# Side-chain replacements in a minibinder for a bacterial DNA specificity protein

The target is a bacterial type I restriction modification DNA specificity domain-containing protein.

Target sequence: MTYSYFKDDNGNEYPKWTTKKLGEIATFSKGKGISKSDITENGEFECIRYGELYTYYGEVIDEIKSRTNSKYENLVFSEANDVIIPASGETQIDIAKASCVIKSGVALGSDLNIIKTENNGIFLSYYLNNKKKKDIANLAQGISVVHLYSSQLALLDIDLPCIEEQTKIANFLMVIDEKINHCQSQIANTGVWKKGLLQQMFI

Starting binder sequence: NLKEELREKIEEFEELSEKYKKEMKDKAFELIEDNGNKITFKEVEEEIDEELDEKMEEMGELLEEIKALYEELKQ

In silico complex, binder last:
């Protein structure tokens, strides 16, 4: 596999990408608690459950949809730049979905792998989802409930540019998503009526 | 009927937007990986912006259809 060098605006090459195991550049932990019944609109803590990664969130999580009243001592909280990926799910392809949490202090539910790195977490989430999605899906095991373990993730080969190039690629990809999300937000601005209309049509 | 047509158009728009997000990111990684051309980041941005503008125009037309159907349904 060949990876191109992204050139800066002056035409200078960035250093060559290097291949490393994900476990060489990251440490792993797991989220804790937070069942569906623990979700409440007026909860003290913002939180993320694993299913939200493949229903609500993209590669960058900045606005948190859910809250919980679970006790502080029963929770694990994000640090900005944490990359999360489901530890369990219904299909191999759905479980292969990484997101970078750019906000600290978000409670991370059980069935989330937490990947902590000195590299750019936004770059890593885009890279995993766009270059390694099939490889991650192939790691996932099970029939009725699919599992993805950190020991499997740790062995994944990652092609890494320098941190400056990581940041430039991440920002570039975010602009693409932002432009398309802006179009989607126009439907979201009418989304309360849309949701109500769709529910009425199904009932 | 108008309700069903509106629902189908909204679903079409949502599917198209997700498809285009994927396609544009795939294209961006492809351009980043193609060092045989020895292009700058600014040149990659320009090429991506052109293609994205075309896709955004198509999505915009569909959005206007959705808005028109919604306004007709309200009357």
């Amino acid at each position: 596999m060949t990876y191109s060098y992204f050139k800066d605006d002056n035409g200078n090459e960035y250093p060559k990408w290097t291949t490393k195991k994900l476990g060489e550049i990251a440490t792993f932990s797991k989220g804790k608690g937070i069942s569906k019944s623990d979700i409440t609109e007026n909860g003290e803590f913002e939180c993320i459950r694993y299913g939200e990664l493949y229903t609500y969130y993209g590669e960058v999580i900045d606005e948190i949809k859910s809250r919980t009243n679970s006790k502080y001592e029963n929770l694990v909280f994000s640090e900005a730049n944490d990359v999360i990926i489901p530890a369990s799910g219904e299909t191999q392809i759905d479980i292969a979905k990484a997101s970078c949490v750019i906000k600290s202090g978000v409670a991370l539910g059980s069935d989330l792998n937490i990947i902590k790195t000195e590299n750019n977490g936004i770059f890593l989430s885009y890279y995993l989802n766009n270059k390694k999605k099939k490889d991650i899906a192939n790691l996932a095991q099970g029939i009725s409930v699919v599992h993805l373990y950190s020991s499997q993730l740790a062995l994944l080969d990652i092609d890494l540019p320098c941190i400056e190039e990581q940041t430039k690629i991440a920002n570039f990809l975010m602009v693409i998503d932002e432009k398309i999300n802006h179009c989607q937000s126009q439907i979201a601005n009418t989304g309360v009526w849309k949701k109500g209309l769709l529910q009425q049509m199904f009932i | 009927n108008l309700k069903e047509e509106l629902r189908e158009k909204i679903e079409e728009f949502e599917e198209l937007s997700e498809k285009y997000k994927k396609e544009m990111k795939d294209k961006a990684f492809e351009l980043i990986e193609d060092n045989g051309n020895k292009i700058t980041f600014k040149e990659v941005e320009e090429e991506i912006d052109e293609e994205l503008d075309e896709k955004m125009e198509e999505m915009g037309e569909l959005l206007e259809e959705i808005k028109a159907l919604y306004e007709e349904l309200k009357q």

Every structure and every effect on binding here is a computational prediction, not a measurement.

## 1. L to I at position 73

Near the end of the binder's second helix, L73 only grazes target L197. I'd call its replacement with isoleucine neutral for predicted binding, so the starting design remains the running best. I73 makes no lasting target contact, although binder Y70 picks up target V192. The position is probably too peripheral for side-chain branching to matter.

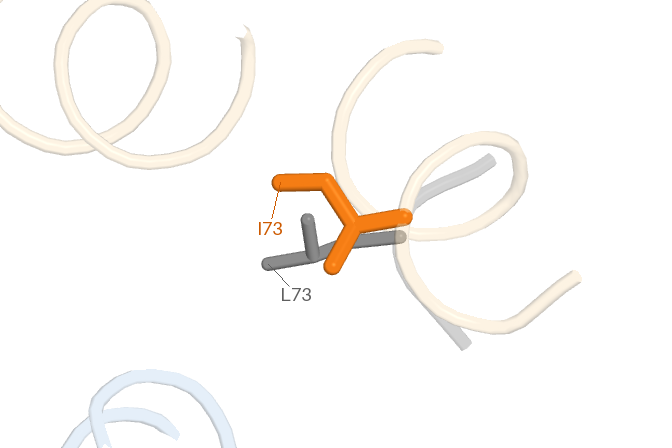
L to I at position 73, with the old binder laid onto the new pose, the old side chain gray and the new orange; target residues, blue in close-ups, are too distant to appear. Only one of the repeated predictions is pictured each time, with dashes for its possible hydrogen bonds; the description keeps to bonds found in a majority of the models.

## 2. M to L at position 56

Binder M56, midway along the second helix, lies against target K179, I180 and C183. Following its replacement with leucine, the complex is predicted to be more stable, and this mutant becomes the running best. L56 keeps K179 and I180 but leaves C183 in this model, so added contacts don't explain the gain. Leucine is less flexible than methionine and may cost less to hold in place.

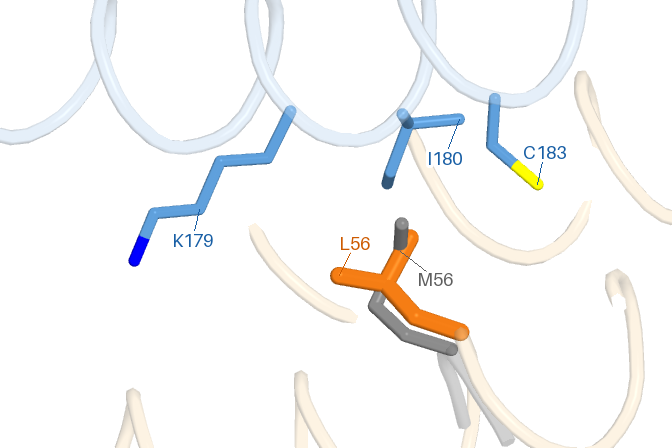
M to L at position 56, beside target K179, I180 and C183.

## 3. K to H at position 25

In the first helix, binder K25 forms salt bridges with target E59 and D177 and rests against Y126. If histidine is introduced here, binding is expected to improve, and H25 joins L56 in the running best.

The salt bridges go, but H25 hydrogen-bonds to target D177 and sits against Y126 and L173. Binder D26 also gains a hydrogen bond to target N130, and binder L52 reaches target I176. A compact ring that both packs and hydrogen-bonds seems to suit this partly hydrophobic patch better than a long, charged chain.

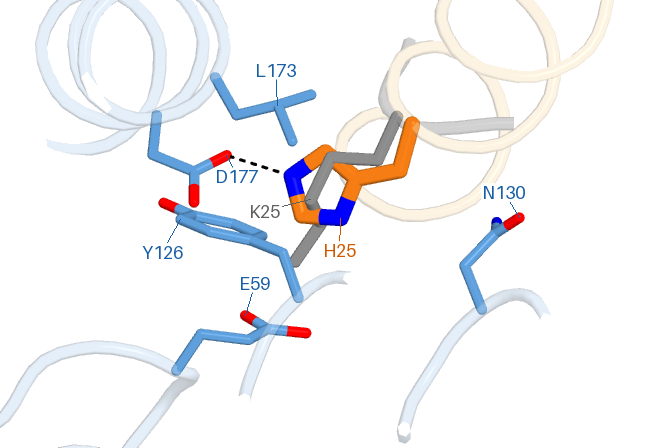
K to H at position 25, with target E59, Y126, N130, L173 and D177.

## 4. I to F at position 32

Binder I32, late in the first helix, meets target F6, W17 and I169. I'd call phenylalanine here neutral for predicted binding, and I32 stays. The ring keeps F6 and I169 and trades W17 for target F172, while binder H25 loses target L173. The extra bulk appears to rearrange the packing without improving it.

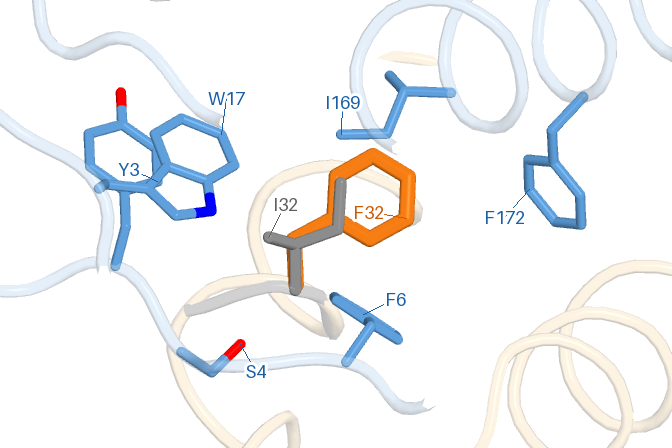
I to F at position 32, among target residues including F6, W17, I169 and F172.

## 5. E to G at position 11

Binder E11, in the first helix, has no consistent partner on the target. Following its replacement with glycine, the modelled complex is about equally stable, so the running best is unchanged. G11 has no partner either, though binder T40 gains contact with target K7. The glutamate side chain probably contributes little to the interface.

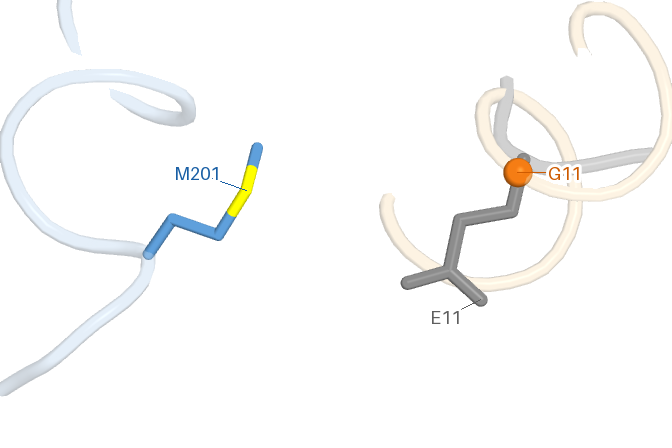
E to G at position 11, with target M201.

## 6. G to E at position 36

G36 sits in the loop between the binder's helices, just brushing target S4 and Y5. If glutamate is introduced, predicted binding stays about the same, and G36 is retained. E36 finds no stable contact and presumably faces solvent. Farther away, binder L6 gains contact with target L197, to no evident benefit.

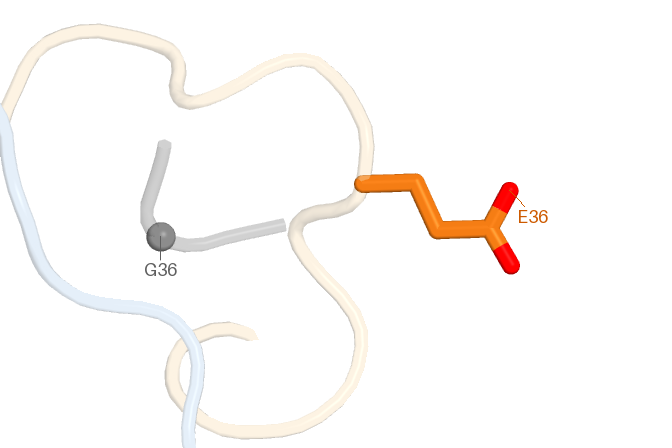
G to E at position 36, with the old binder laid onto the new pose and no target residue near enough to draw.

## 7. I to R at position 10

Binder I10, in the first helix, leans on target W193. I'd call arginine here neutral for computed binding, and it is not carried forward. R10 only skims target I187 and G191. Elsewhere, binder T40 gains target K7 and binder H25 loses target L173. The contact between I10 and W193 appears dispensable.

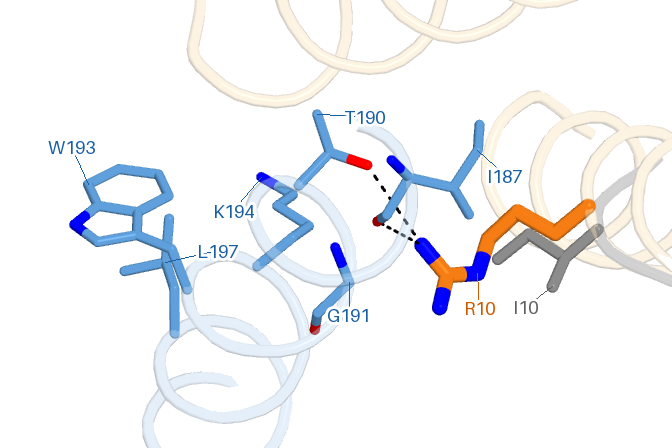
I to R at position 10, with target residues including I187, G191 and W193.

## 8. E to D at position 11

This replacement shortens binder E11, which has no regular target contact, while keeping its charge. Following the change, the complex is predicted to be about as stable as before, and E11 stays. D11 also remains unengaged, while binder R7 picks up target F202. Together with the glycine mutant, this suggests a tolerant position.

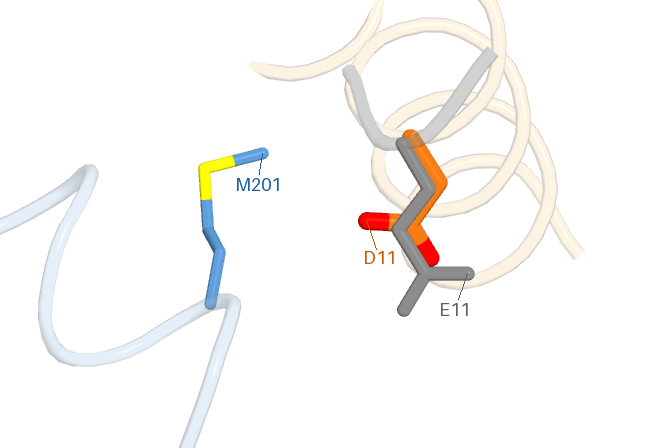
E to D at position 11, with target M201.

## 9. N to R at position 37

In the binder's loop, N37 lightly touches target S4, Y5 and K7. If arginine takes its place, binding is expected to change little, so the running best stands. R37 holds no persistent contact, although binder K21 now lies against target D177. The longer side chain apparently finds nothing useful within reach.

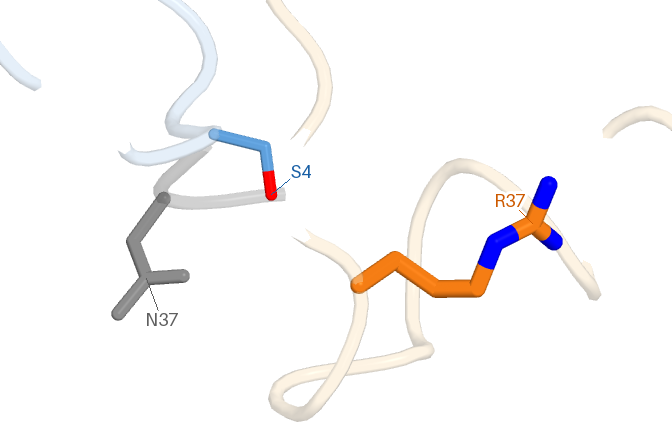
N to R at position 37, near target S4, with the old binder laid onto the new pose.

## 10. L to F at position 63

Binder L63, in the second helix, rests on target Q186 and I187. I'd call phenylalanine a draw for predicted binding, and L63 is kept. F63 touches the same residues, suggesting that this site has room for a ring but offers it nothing extra.

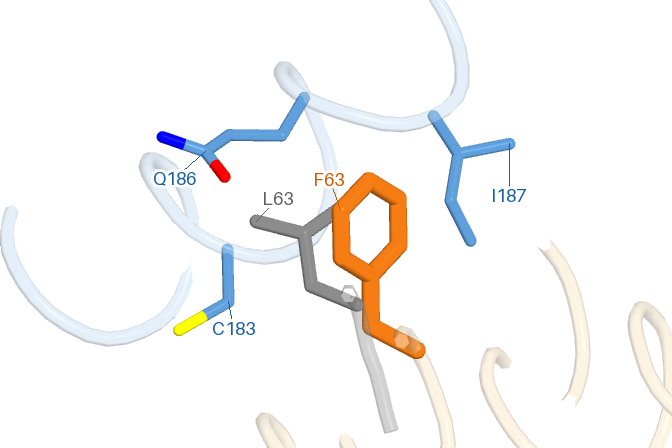
L to F at position 63, beside target C183, Q186 and I187.

## 11. A to G at position 28

Binder A28, in the first helix, sets its methyl group against target F172. Following its replacement with glycine, the complex is predicted to be far less stable, and A28 stays. The mutant cannot be placed reliably on the target, so its contacts are unknown. Removing the methyl group may leave a gap beside F172, and glycine may also loosen the helix that presents binder H25, F29 and I32.

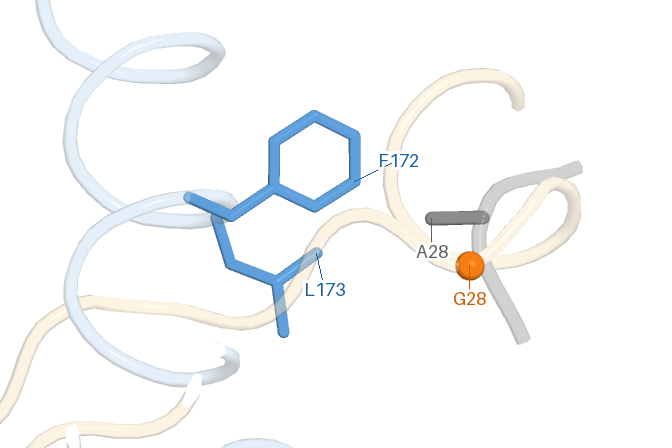
A to G at position 28, with the mutant laid onto the earlier design's pose beside target F172 and L173.

## 12. L to F at position 56

Binder L56, carried forward in the second helix, contacts target K179 and I180. If phenylalanine is introduced, binding is predicted to weaken, so leucine remains. F56 keeps both contacts and adds target C183, but binder L52 loses target I176 and binder M59 loses target I180. The ring probably crowds its neighbours. Of the three side chains tried here, leucine may best balance compactness with limited flexibility.

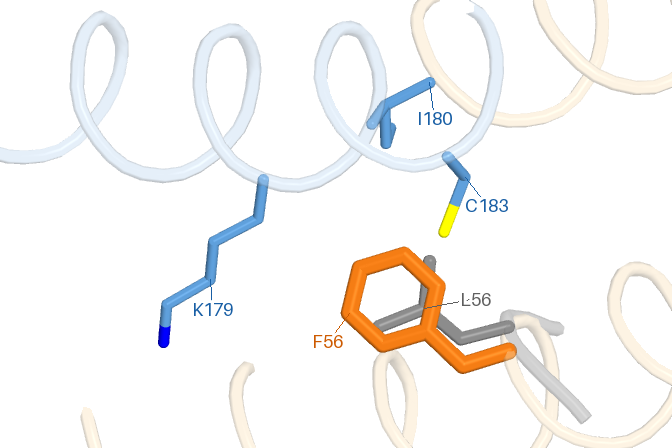
L to F at position 56, beside target K179, I180 and C183.

## 13. E to R at position 33

Near the end of the first helix, binder E33 forms a salt bridge with target K131. I'd call the charge reversal neutral for predicted binding, and E33 is retained. R33 lies against target T2 and brings its positive charge near K131. The salt bridge may be worth little, or the new packing may offset its loss.

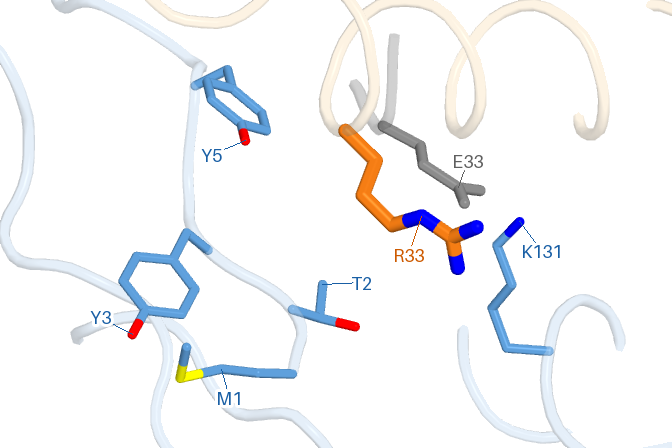
E to R at position 33, with target M1, T2, Y3, Y5 and K131.

## 14. S to G at position 17

Binder S17, midway along the first helix, touches target Q184 and hydrogen-bonds to it. Following its replacement with glycine, the modelled complex is more stable, and this mutant becomes the running best.

G17 makes only glancing contact with target I180 and Q184. However, binder E18 now hydrogen-bonds to Q184, binder K21 meets target D177, and binder L6 meets target M201. Removing the side chain may let the helix settle more favourably on the target, outweighing glycine's usual cost to helix stability.

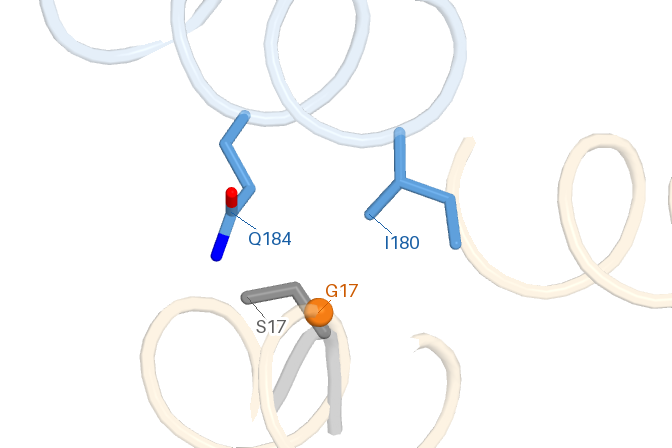
S to G at position 17, beside target I180 and Q184.

## 15. V to Y at position 44

Binder V44, early in the second helix, nestles against target F6 and F172. If tyrosine is introduced, predicted binding stays about the same, and V44 is kept. Y44 retains both partners, and binder D49 gains target F172. Meanwhile, binder N37 loses its backbone hydrogen bond to target K7, and binder L56 and I66 lose target C183 and W193, respectively. These shifts may roughly cancel.

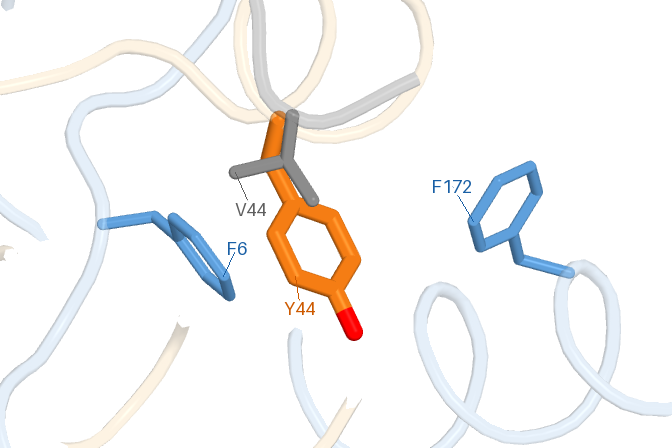
V to Y at position 44, beside target F6 and F172.

## The final design and what the target wants

The overall best design carries L56, H25 and G17. It is predicted to bind far better than the start, with a confidently modelled interface.

Final binder sequence: NLKEELREKIEEFEELGEKYKKEMHDKAFELIEDNGNKITFKEVEEEIDEELDEKLEEMGELLEEIKALYEELKQ

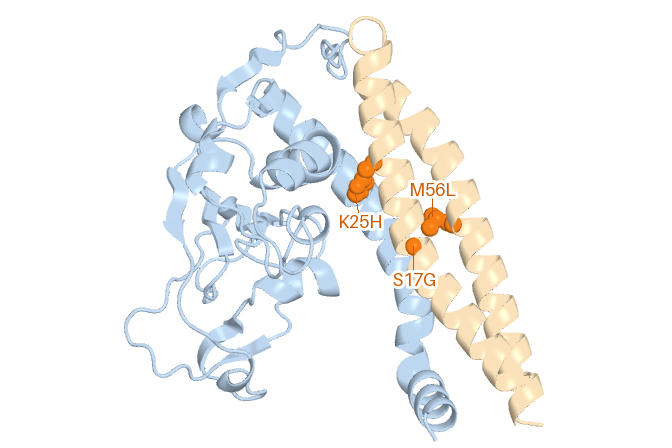
The final complex, with the target pale blue, the binder pale orange and the side chains that differ from the start shown as orange spheres.

The predictions favor two helices that present a long hydrophobic face. Binder A28, I32, F41, V44 and I48 cover the patch around target F6, I169 and F172, while binder F29 lies against target Y126, Y127 and L173. Binder F13, L52, L56, M59 and L63 follow the target helix from I176 to I187. Polar contacts accompany this face: binder E18, K21, D26 and D49 pair with target Q184, N181, N130 and K179, respectively, and the binder's loop makes backbone hydrogen bonds to target Y5 and K7. Many of these positions are never varied, so their importance is inferred from the structure.

The clearest predicted preferences are for leucine over methionine or phenylalanine at binder position 56, histidine over lysine at 25, glycine over serine at 17, and alanine over glycine at 28. The predictions argue against a bulky ring at 56 and, above all, against removing the methyl group at 28. Larger rings at 32, 44 and 63 bring no predicted gain, nor do the replacements tried at 10, 11, 33, 36, 37 and 73. This target appears to reward side chains sized to their sites more than added bulk or charge.